Round-by-round changes to a nanobody against a caspase p20-like domain

The target is a Caspase family p20 domain-containing protein from Rotaria magnacalcarata, possibly one domain of it: MTSATLRSKKRALVIGIDQYVDKASTLQTCVADAIDLGKALREIKFEISQETNCSYTRFKEMTDNFMRTIQNGDFIVFYFAGHGLQSDDKNYLLSSDYC

The starting binder is a nanobody, numbered sequentially along its chain: QVQLVESGGGLVQAGGSLRLSCAASERISSAFYMGWFRQAPGKEREFVAAIFMRGGSTDYADSVKGRFTISRDNNKNTISLQMNSLKPEDTAVYYCAALYLVPRGGGSIGELHWGQGTQVTVSS

Predicted complex (target, then binder):
Amino acid sequence: MTSATLRSKKRALVIGIDQYVDKASTLQTCVADAIDLGKALREIKFEISQETNCSYTRFKEMTDNFMRTIQNGDFIVFYFAGHGLQSDDKNYLLSSDYC
Amino acid sequence: QVQLVESGGGLVQAGGSLRLSCAASERISSAFYMGWFRQAPGKEREFVAAIFMRGGSTDYADSVKGRFTISRDNNKNTISLQMNSLKPEDTAVYYCAALYLVPRGGGSIGELHWGQGTQVTVSS
Repeated sequence: MTSATLRSKKRALVIGIDQYVDKASTLQTCVADAIDLGKALREIKFEISQETNCSYTRFKEMTDNFMRTIQNGDFIVFYFAGHGLQSDDKNYLLSSDYC
Repeated sequence: QVQLVESGGGLVQAGGSLRLSCAASERISSAFYMGWFRQAPGKEREFVAAIFMRGGSTDYADSVKGRFTISRDNNKNTISLQMNSLKPEDTAVYYCAALYLVPRGGGSIGELHWGQGTQVTVSS
């Protein structure tokens, strides 16, 4: 057992999307909820990656970067507030640029 | 509870190839993100490769890019890692990971699951 494996980190990716290309899809609280969660997690020493109203490209970049940093034993929070879509046994999270 | 089981590890000479497989107890098409990580003795676990299940796009650590290929097989409900041109530095326990999304409080929360690992040893 190494000292590196004894150290747990608390890591979070927190995303909130209220604004969409289709204005009828606008939400009211998702950005605020993401910000509030990020603030609360920061108070208990999570390393926070946070984004609001992002494009698919940015969403993928943030997710990829987050997954690259995960270590065994880390406490992980992945949170998304916004529209979801389930189709053909697949779950989709909808970024701001979804049409 | 999602369970992930790795297989395909073993001993191989430098320059050789191995193919790892990860079988999931839940449908992989429902996962958000799946990937491979590895941990060498005395080192921290590091990212190797991943697939973003929504569109099938992939990502690789620089150290394996061009040598390793991640793929999925929805019919067998597995992801795989084809490892070519293996080097002694690739010696590690390889872990499968999957991130599944669960609806919660108007949003979704990710549940990260790990396999038990499979040993890969590359002799010089």

Every structure and every effect described here was computed by models, and none has been checked at the bench.

The first round made one change in CDR2 of the binder, G55→F. It was predicted to weaken binding to the target greatly, so the starting design stayed the incumbent. G55 had no steady contact with the target, and the modelling gave no dependable placement for F55. With no contacts to compare, the cause is uncertain; the ring's bulk may not have been accommodated by the loop and its neighbors.

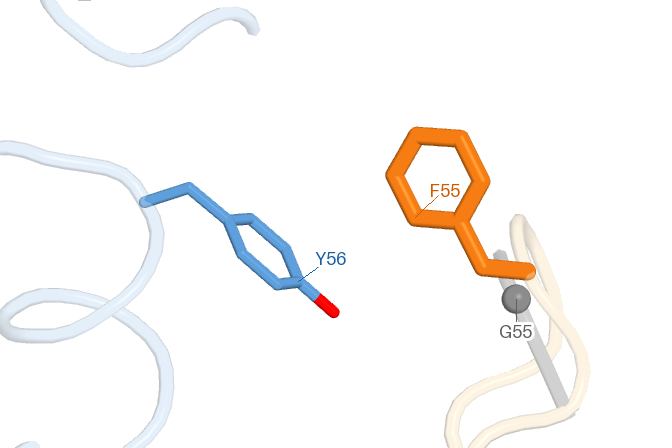
Close-up of G55→F, with the old side chain in gray, the new one in orange and target residue Y56 in blue. The close-ups each come from a single predicted structure, whose polar contacts are dashed; the description keeps to bonds found in a majority of the models.

Next, consider R54→N, one position earlier in CDR2. Relative to the incumbent, the predicted affinity for the target was raised, and N54 was carried forward. R54 had packed on the target's Y56 and Y92, and its side chain had hydrogen-bonded to the backbone of L93. N54 kept that bond, packed on Y92 and L93, and added a hydrogen bond from its own backbone to Y56. A bond from S30 to the backbone of D89 was lost. A likely reason is that the shorter, uncharged amide kept the polar contact without placing a long charged chain against two tyrosines.

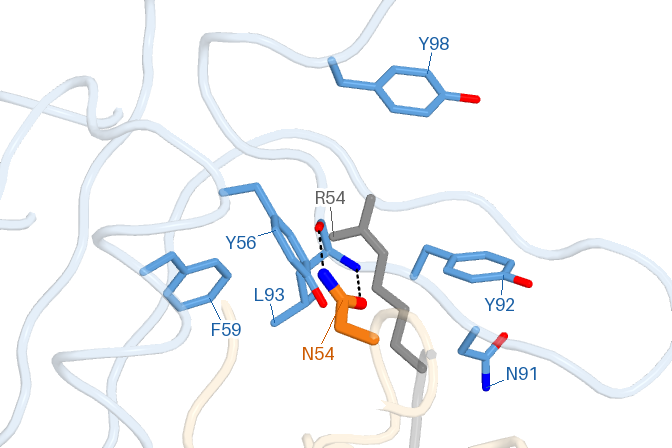
Close-up of R54→N, with target residues Y56, F59, N91, Y92, L93 and Y98.

The third round turned to CDR1 with S30→I. Regarding the target, this variant was predicted to be about as good a binder as the incumbent, which was kept. S30 had only grazed the target's D89 and N91. I30 packed on N91, while neighboring S29 lost its contact with D89. The new contact set a greasy side chain against a polar one, which probably offers little gain.

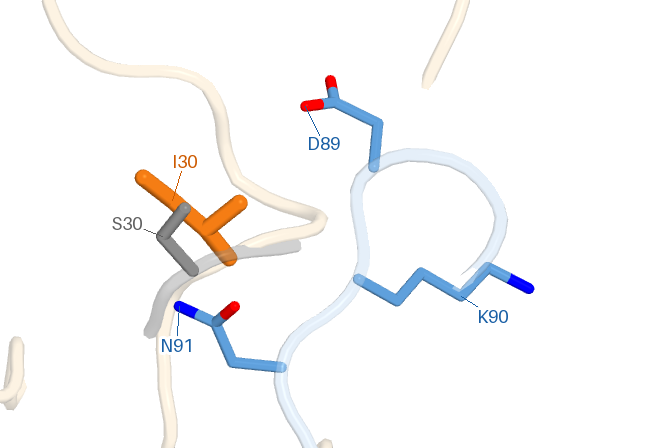
Close-up of S30→I, with target residues D89, K90 and N91.

Two changes came together in the fourth round, S57→T in CDR2 and L112→D in CDR3. The pair was predicted to weaken binding to the target greatly, and the incumbent stood. S57 had hydrogen-bonded to Y56 and packed on K60, both on a target helix, while L112 had packed on I70. Neither replacement could be placed reliably. Putting a negative charge where leucine had met isoleucine is a plausible cause, but the round cannot separate it from the change at 57.

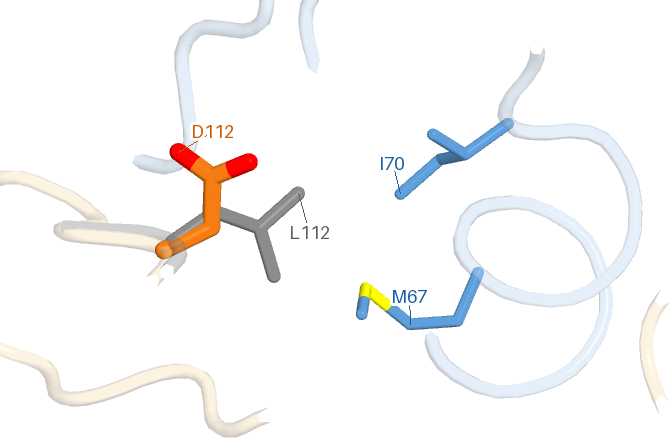
Close-up of L112→D, the variant laid onto the earlier design's pose, with target residues M67 and I70.

Consider N54→L in CDR2 together with S108→V in CDR3. Relative to the incumbent, the predicted affinity for the target was lowered, and neither change was kept. L54 held on to Y92 but lost the contact with L93 and both hydrogen bonds that N54 had made. V108 preserved the backbone-to-backbone pairing with F80, a target strand residue, and added packing on F80 and L93. Elsewhere, R27 gained a contact with D89, while F52, D59 and L99 lost contacts with T63, D64 and F78 respectively. Leucine's inability to hydrogen-bond through its side chain may have mattered, though the two changes were not tested apart.

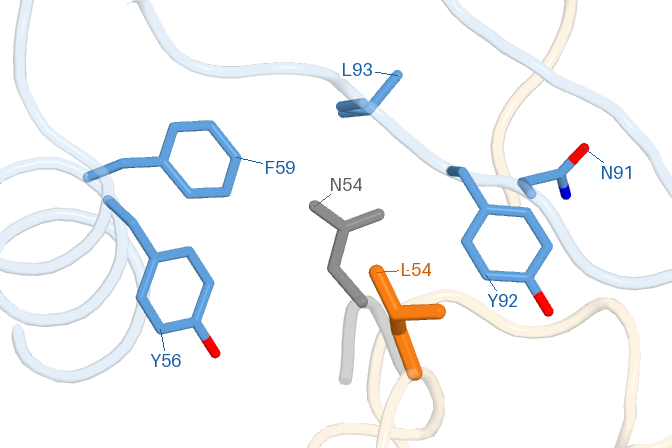
Close-up of N54→L, with target residues Y56, F59, N91, Y92 and L93.

The sixth round changed L99→E in CDR3. Regarding the target, the L99→E variant was predicted to be a far worse binder than the incumbent, and it was dropped. L99 had packed on F78, in a target strand, and no trustworthy position emerged for E99. The likely reason is that a charged side chain is costly to bury against an aromatic, nonpolar one.

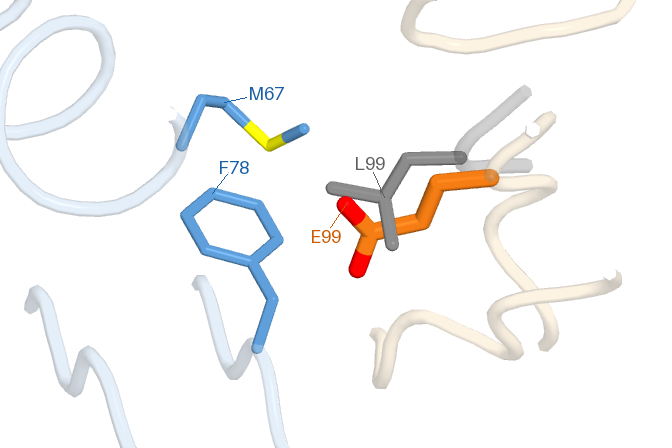
Close-up of L99→E, with target residues M67 and F78.

G55→F then returned, this time alongside S108→W in CDR3. The pair was predicted to strengthen binding to the target, and both changes joined N54 in the incumbent. G55 had barely met Y56 and Y92. F55 packed on Y56, F59, K60 and T63 along the helix and made a backbone hydrogen bond to Y56, replacing the one from N54. W108 kept the backbone pairing with F80 and covered F80, H83, G84 and L93. F37 and I109 also gained contacts, with I70 and V77; F52 exchanged Y56 for D64, and S29 lost D89. Added aromatic surface probably helped, but neither change can claim the credit. F55 had fared badly with R54 and S108 around it, so its effect seems to depend on its surroundings.

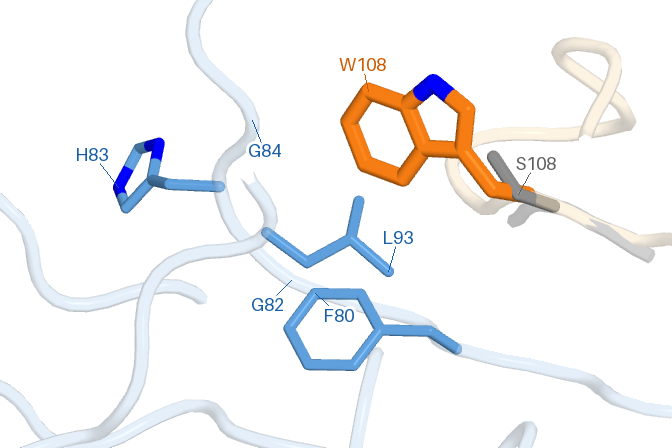
Close-up of S108→W, with target residues F80, G82, H83, G84 and L93.

Consider F55→N with W108→A, which altered those same two positions. Relative to the incumbent, the predicted affinity for the target was lowered by a large margin, and the incumbent remained. Both aromatic side chains were gone, with their packing on the helix and around F80 and L93, and neither replacement had a dependable modelled position. Loss of that broad nonpolar surface is the simplest explanation, although the round does not show which position mattered more.

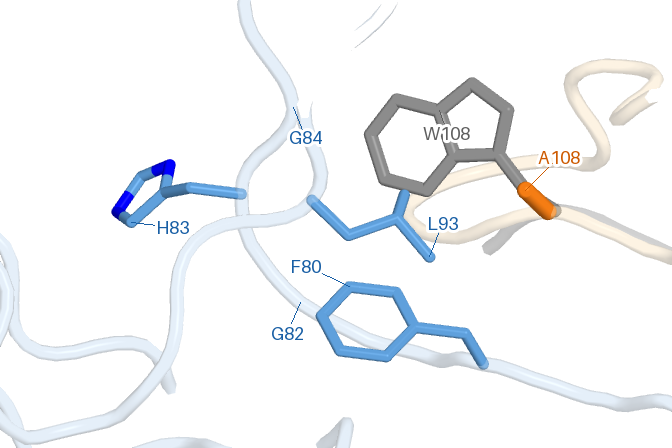
Close-up of W108→A, with target residues F80, G82, H83, G84 and L93.

The ninth round tested F55→M by itself. Regarding the target, this variant was predicted to be a worse binder than the incumbent, so F55 stayed. M55 touched only Y56, giving up F59, K60, T63 and the backbone hydrogen bond. Nearby, N54 lost its bond to the backbone of L93 and its packing there, and F52 lost D64. Methionine is nonpolar too, so the aromatic ring itself probably matters here.

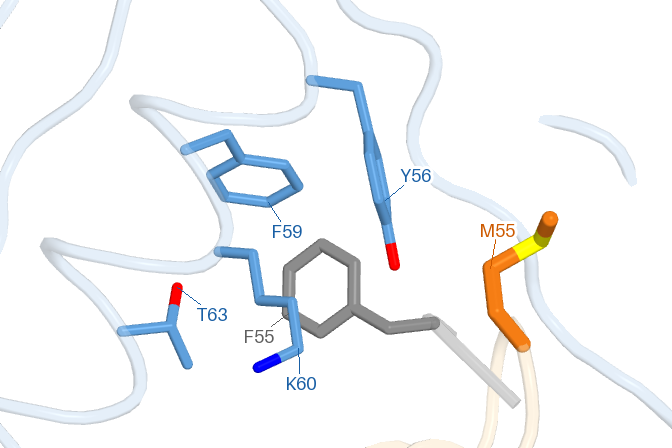
Close-up of F55→M, with target residues Y56, F59, K60 and T63.

Two CDR3 changes followed, L99→W and I109→P. Together they were predicted to weaken binding to the target greatly, and the incumbent was retained. W99 reached more of the target than L99 had, packing on F66, M67, I76 and F78, while P109 kept Y79 but lost V77. L101 traded F78 for N91, L112 lost I76, and a salt bridge between E44 and the target's R7 disappeared. The extra contacts of W99 clearly do not account for the result. Proline's rigidity may have disturbed the loop, but the pair leaves that unproven.

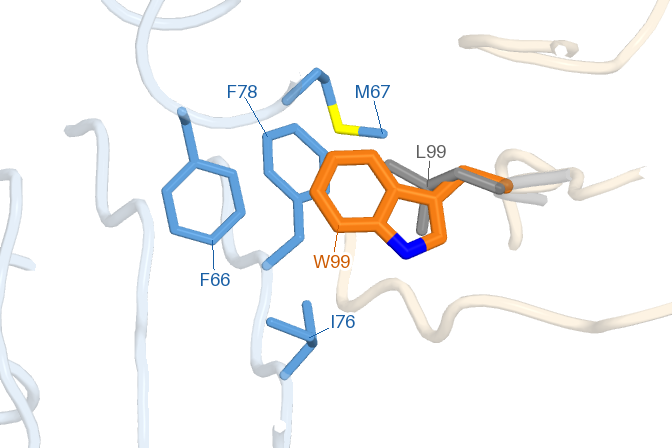
Close-up of L99→W, with target residues F66, M67, I76 and F78.

Consider D59→E in CDR2 with L112→T in CDR3. Relative to the incumbent, the predicted affinity for the target was lowered, and neither was adopted. D59 had a salt bridge with R68 despite sitting near the like-charged D64. E59 kept that bridge, added one with K60, and still lay close to D64. T112 merely brushed I76, where L112 had packed on both I70 and I76. F47 gained M67, while E44 lost R7 and F52 lost D64. The smaller, more polar threonine is a reasonable suspect, though not an isolated one.

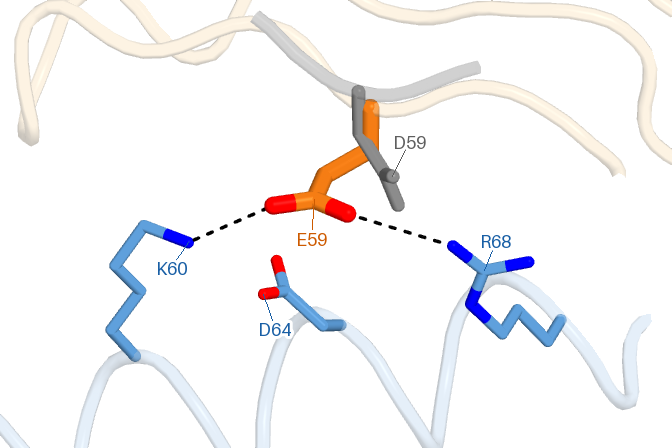
Close-up of D59→E, with target residues K60, D64 and R68.

The next round changed F32→L in CDR1. Regarding the target, this variant was predicted to be about as good a binder as the incumbent, and F32 was kept. F32 had packed on F59, T63, F78 and L93; L32 kept only F59 and F78. Small gains by S29, R45 and F52 were set against losses by F37, F52 and N54. Leucine is still nonpolar, which may be enough beside those two phenylalanines.

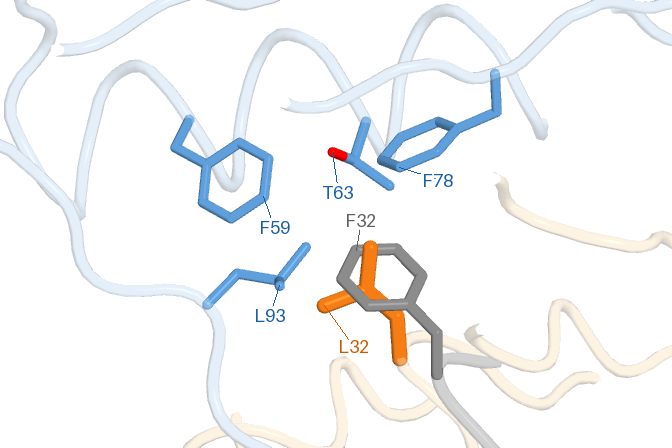
Close-up of F32→L, with target residues F59, T63, F78 and L93.

CDR1 was changed again with S30→Y. This was predicted to leave binding to the target about unchanged, and S30 stayed in the incumbent. S30 had only skimmed D89, whereas Y30 packed on it. Setting an aromatic ring against a charged, water-loving side chain probably brings little net benefit.

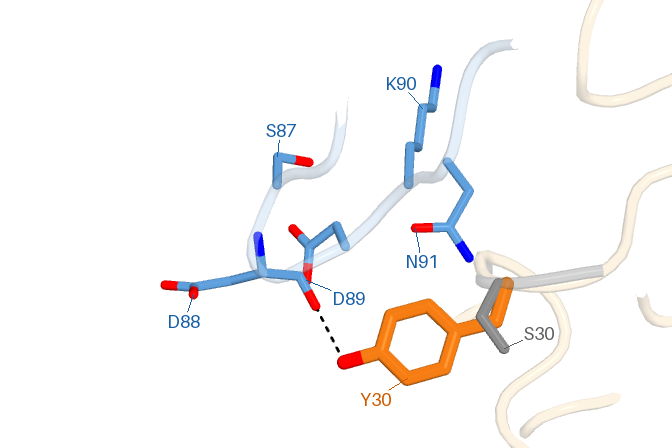
Close-up of S30→Y, with target residues S87, D88, D89, K90 and N91.

Consider F52→M in CDR2. Relative to the incumbent, the predicted affinity for the target was raised, and M52 was carried forward. Its own contacts do not explain this: F52 had packed on T63, D64 and M67, while M52 only grazed Y56, F59 and K60. Hydrogen bonds appeared in CDR1, from S29 to D89, from the backbone of S30 to N91 and from Y33 to T63. Against that, R45 lost its bond to N72, and N54 lost its bond and packing at L93. Perhaps the slimmer, more flexible side chain let its neighbors settle better.

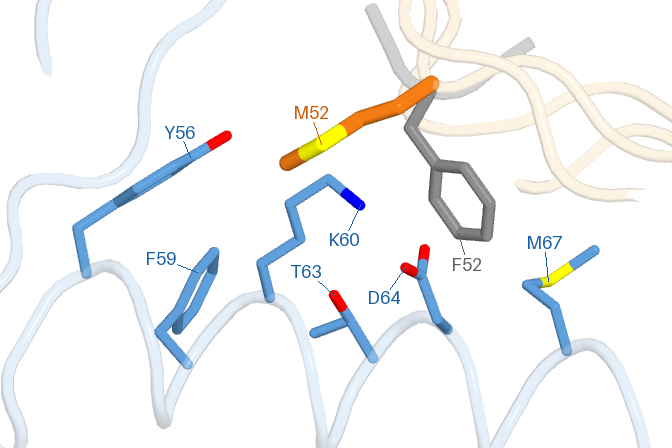
Close-up of F52→M, with target residues Y56, F59, K60, T63, D64 and M67.

Then came S29→Y in CDR1. Regarding the target, the S29→Y variant was predicted to be a worse binder than the incumbent, and S29 was kept. The serine's hydrogen bond to D89 was replaced by tyrosine packing on K90. R45, D59 and L99 gained contacts, but Y33 lost its bond to the backbone of D64. Losing a polar partner for the acidic D89 is a likely part of the cost.

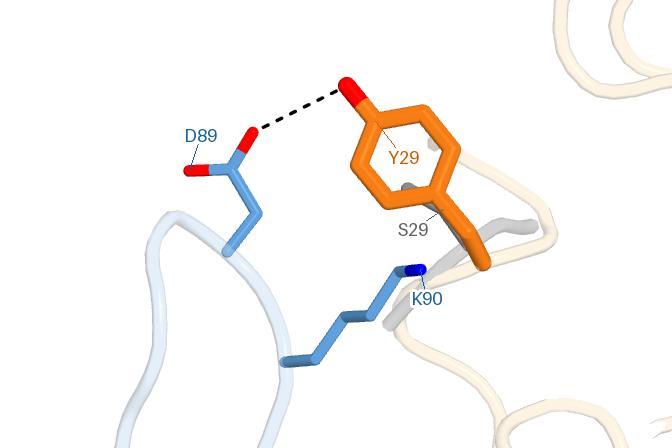
Close-up of S29→Y, with target residues D89 and K90.

N54→S in CDR2 was then paired with W108→R in CDR3. The two were predicted to weaken binding to the target greatly, and neither was taken up. S54 kept Y92 but lost the side-chain hydrogen bond to the backbone of N91. R108 retained the backbone pairing with F80 and gained a side-chain bond to the backbone of G82, yet of the tryptophan's packing it kept only L93. Y33 also lost hydrogen bonds to T63 and D64. Exchanging a broad aromatic surface for a charged chain probably hurt, but the serine may have contributed.

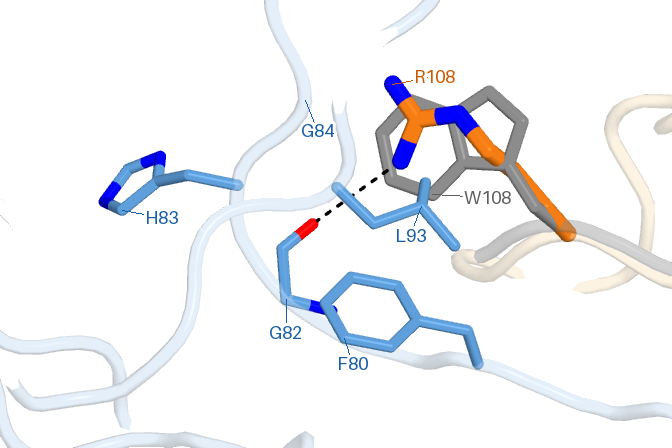
Close-up of W108→R, with target residues F80, G82, H83, G84 and L93.

The overall best was therefore the incumbent carrying R54→N, G55→F, S108→W and F52→M, predicted to bind far better than the starting design: QVQLVESGGGLVQAGGSLRLSCAASERISSAFYMGWFRQAPGKEREFVAAIMMNFGSTDYADSVKGRFTISRDNNKNTISLQMNSLKPEDTAVYYCAALYLVPRGGGWIGELHWGQGTQVTVSS

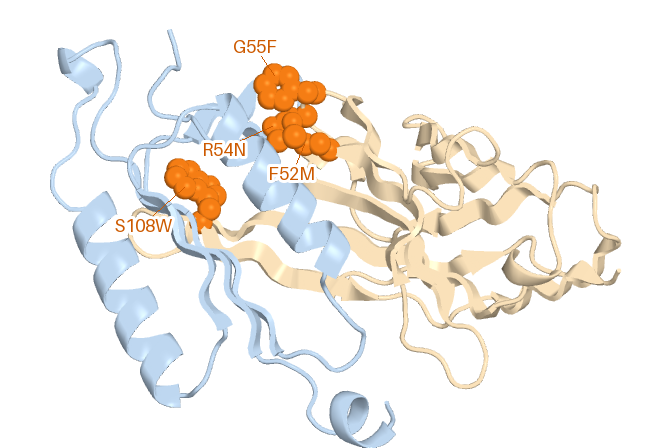
The whole final complex, with the target in pale blue, the binder in pale orange and the side chains that differ from the start shown as orange spheres.

Taken together, the predictions favor a binder that lays nonpolar side chains over the target's F59, I70, F78, F80 and L93 and places polar groups around that patch. In CDR3, they favor tryptophan at 108, beside F80 and L93, over alanine or arginine, though each comparison included a second change. Leucine at 99 and 112 suits the nonpolar strand and loop residues nearby. Acid at 99 is best avoided, and acid or threonine at 112 looks unpromising, with the doubt that those came in pairs.

In CDR2, position 55 calls for an aromatic ring against Y56, but only in a suitable setting, since F55 did poorly in the original loop. Asparagine at 54 was favored over arginine, and probably over leucine or serine, for its mix of hydrogen bonding and contact with Y92. Methionine at 52 was favored over phenylalanine for reasons the contacts leave open. D59 offers R68 a salt bridge, and a longer acid there showed no clear benefit.

In CDR1, a small polar residue at 29 suits D89 better than a bulky ring. Position 32 needs a nonpolar side chain but tolerates leucine or phenylalanine, and position 30 appears permissive, so there is little to gain from filling it.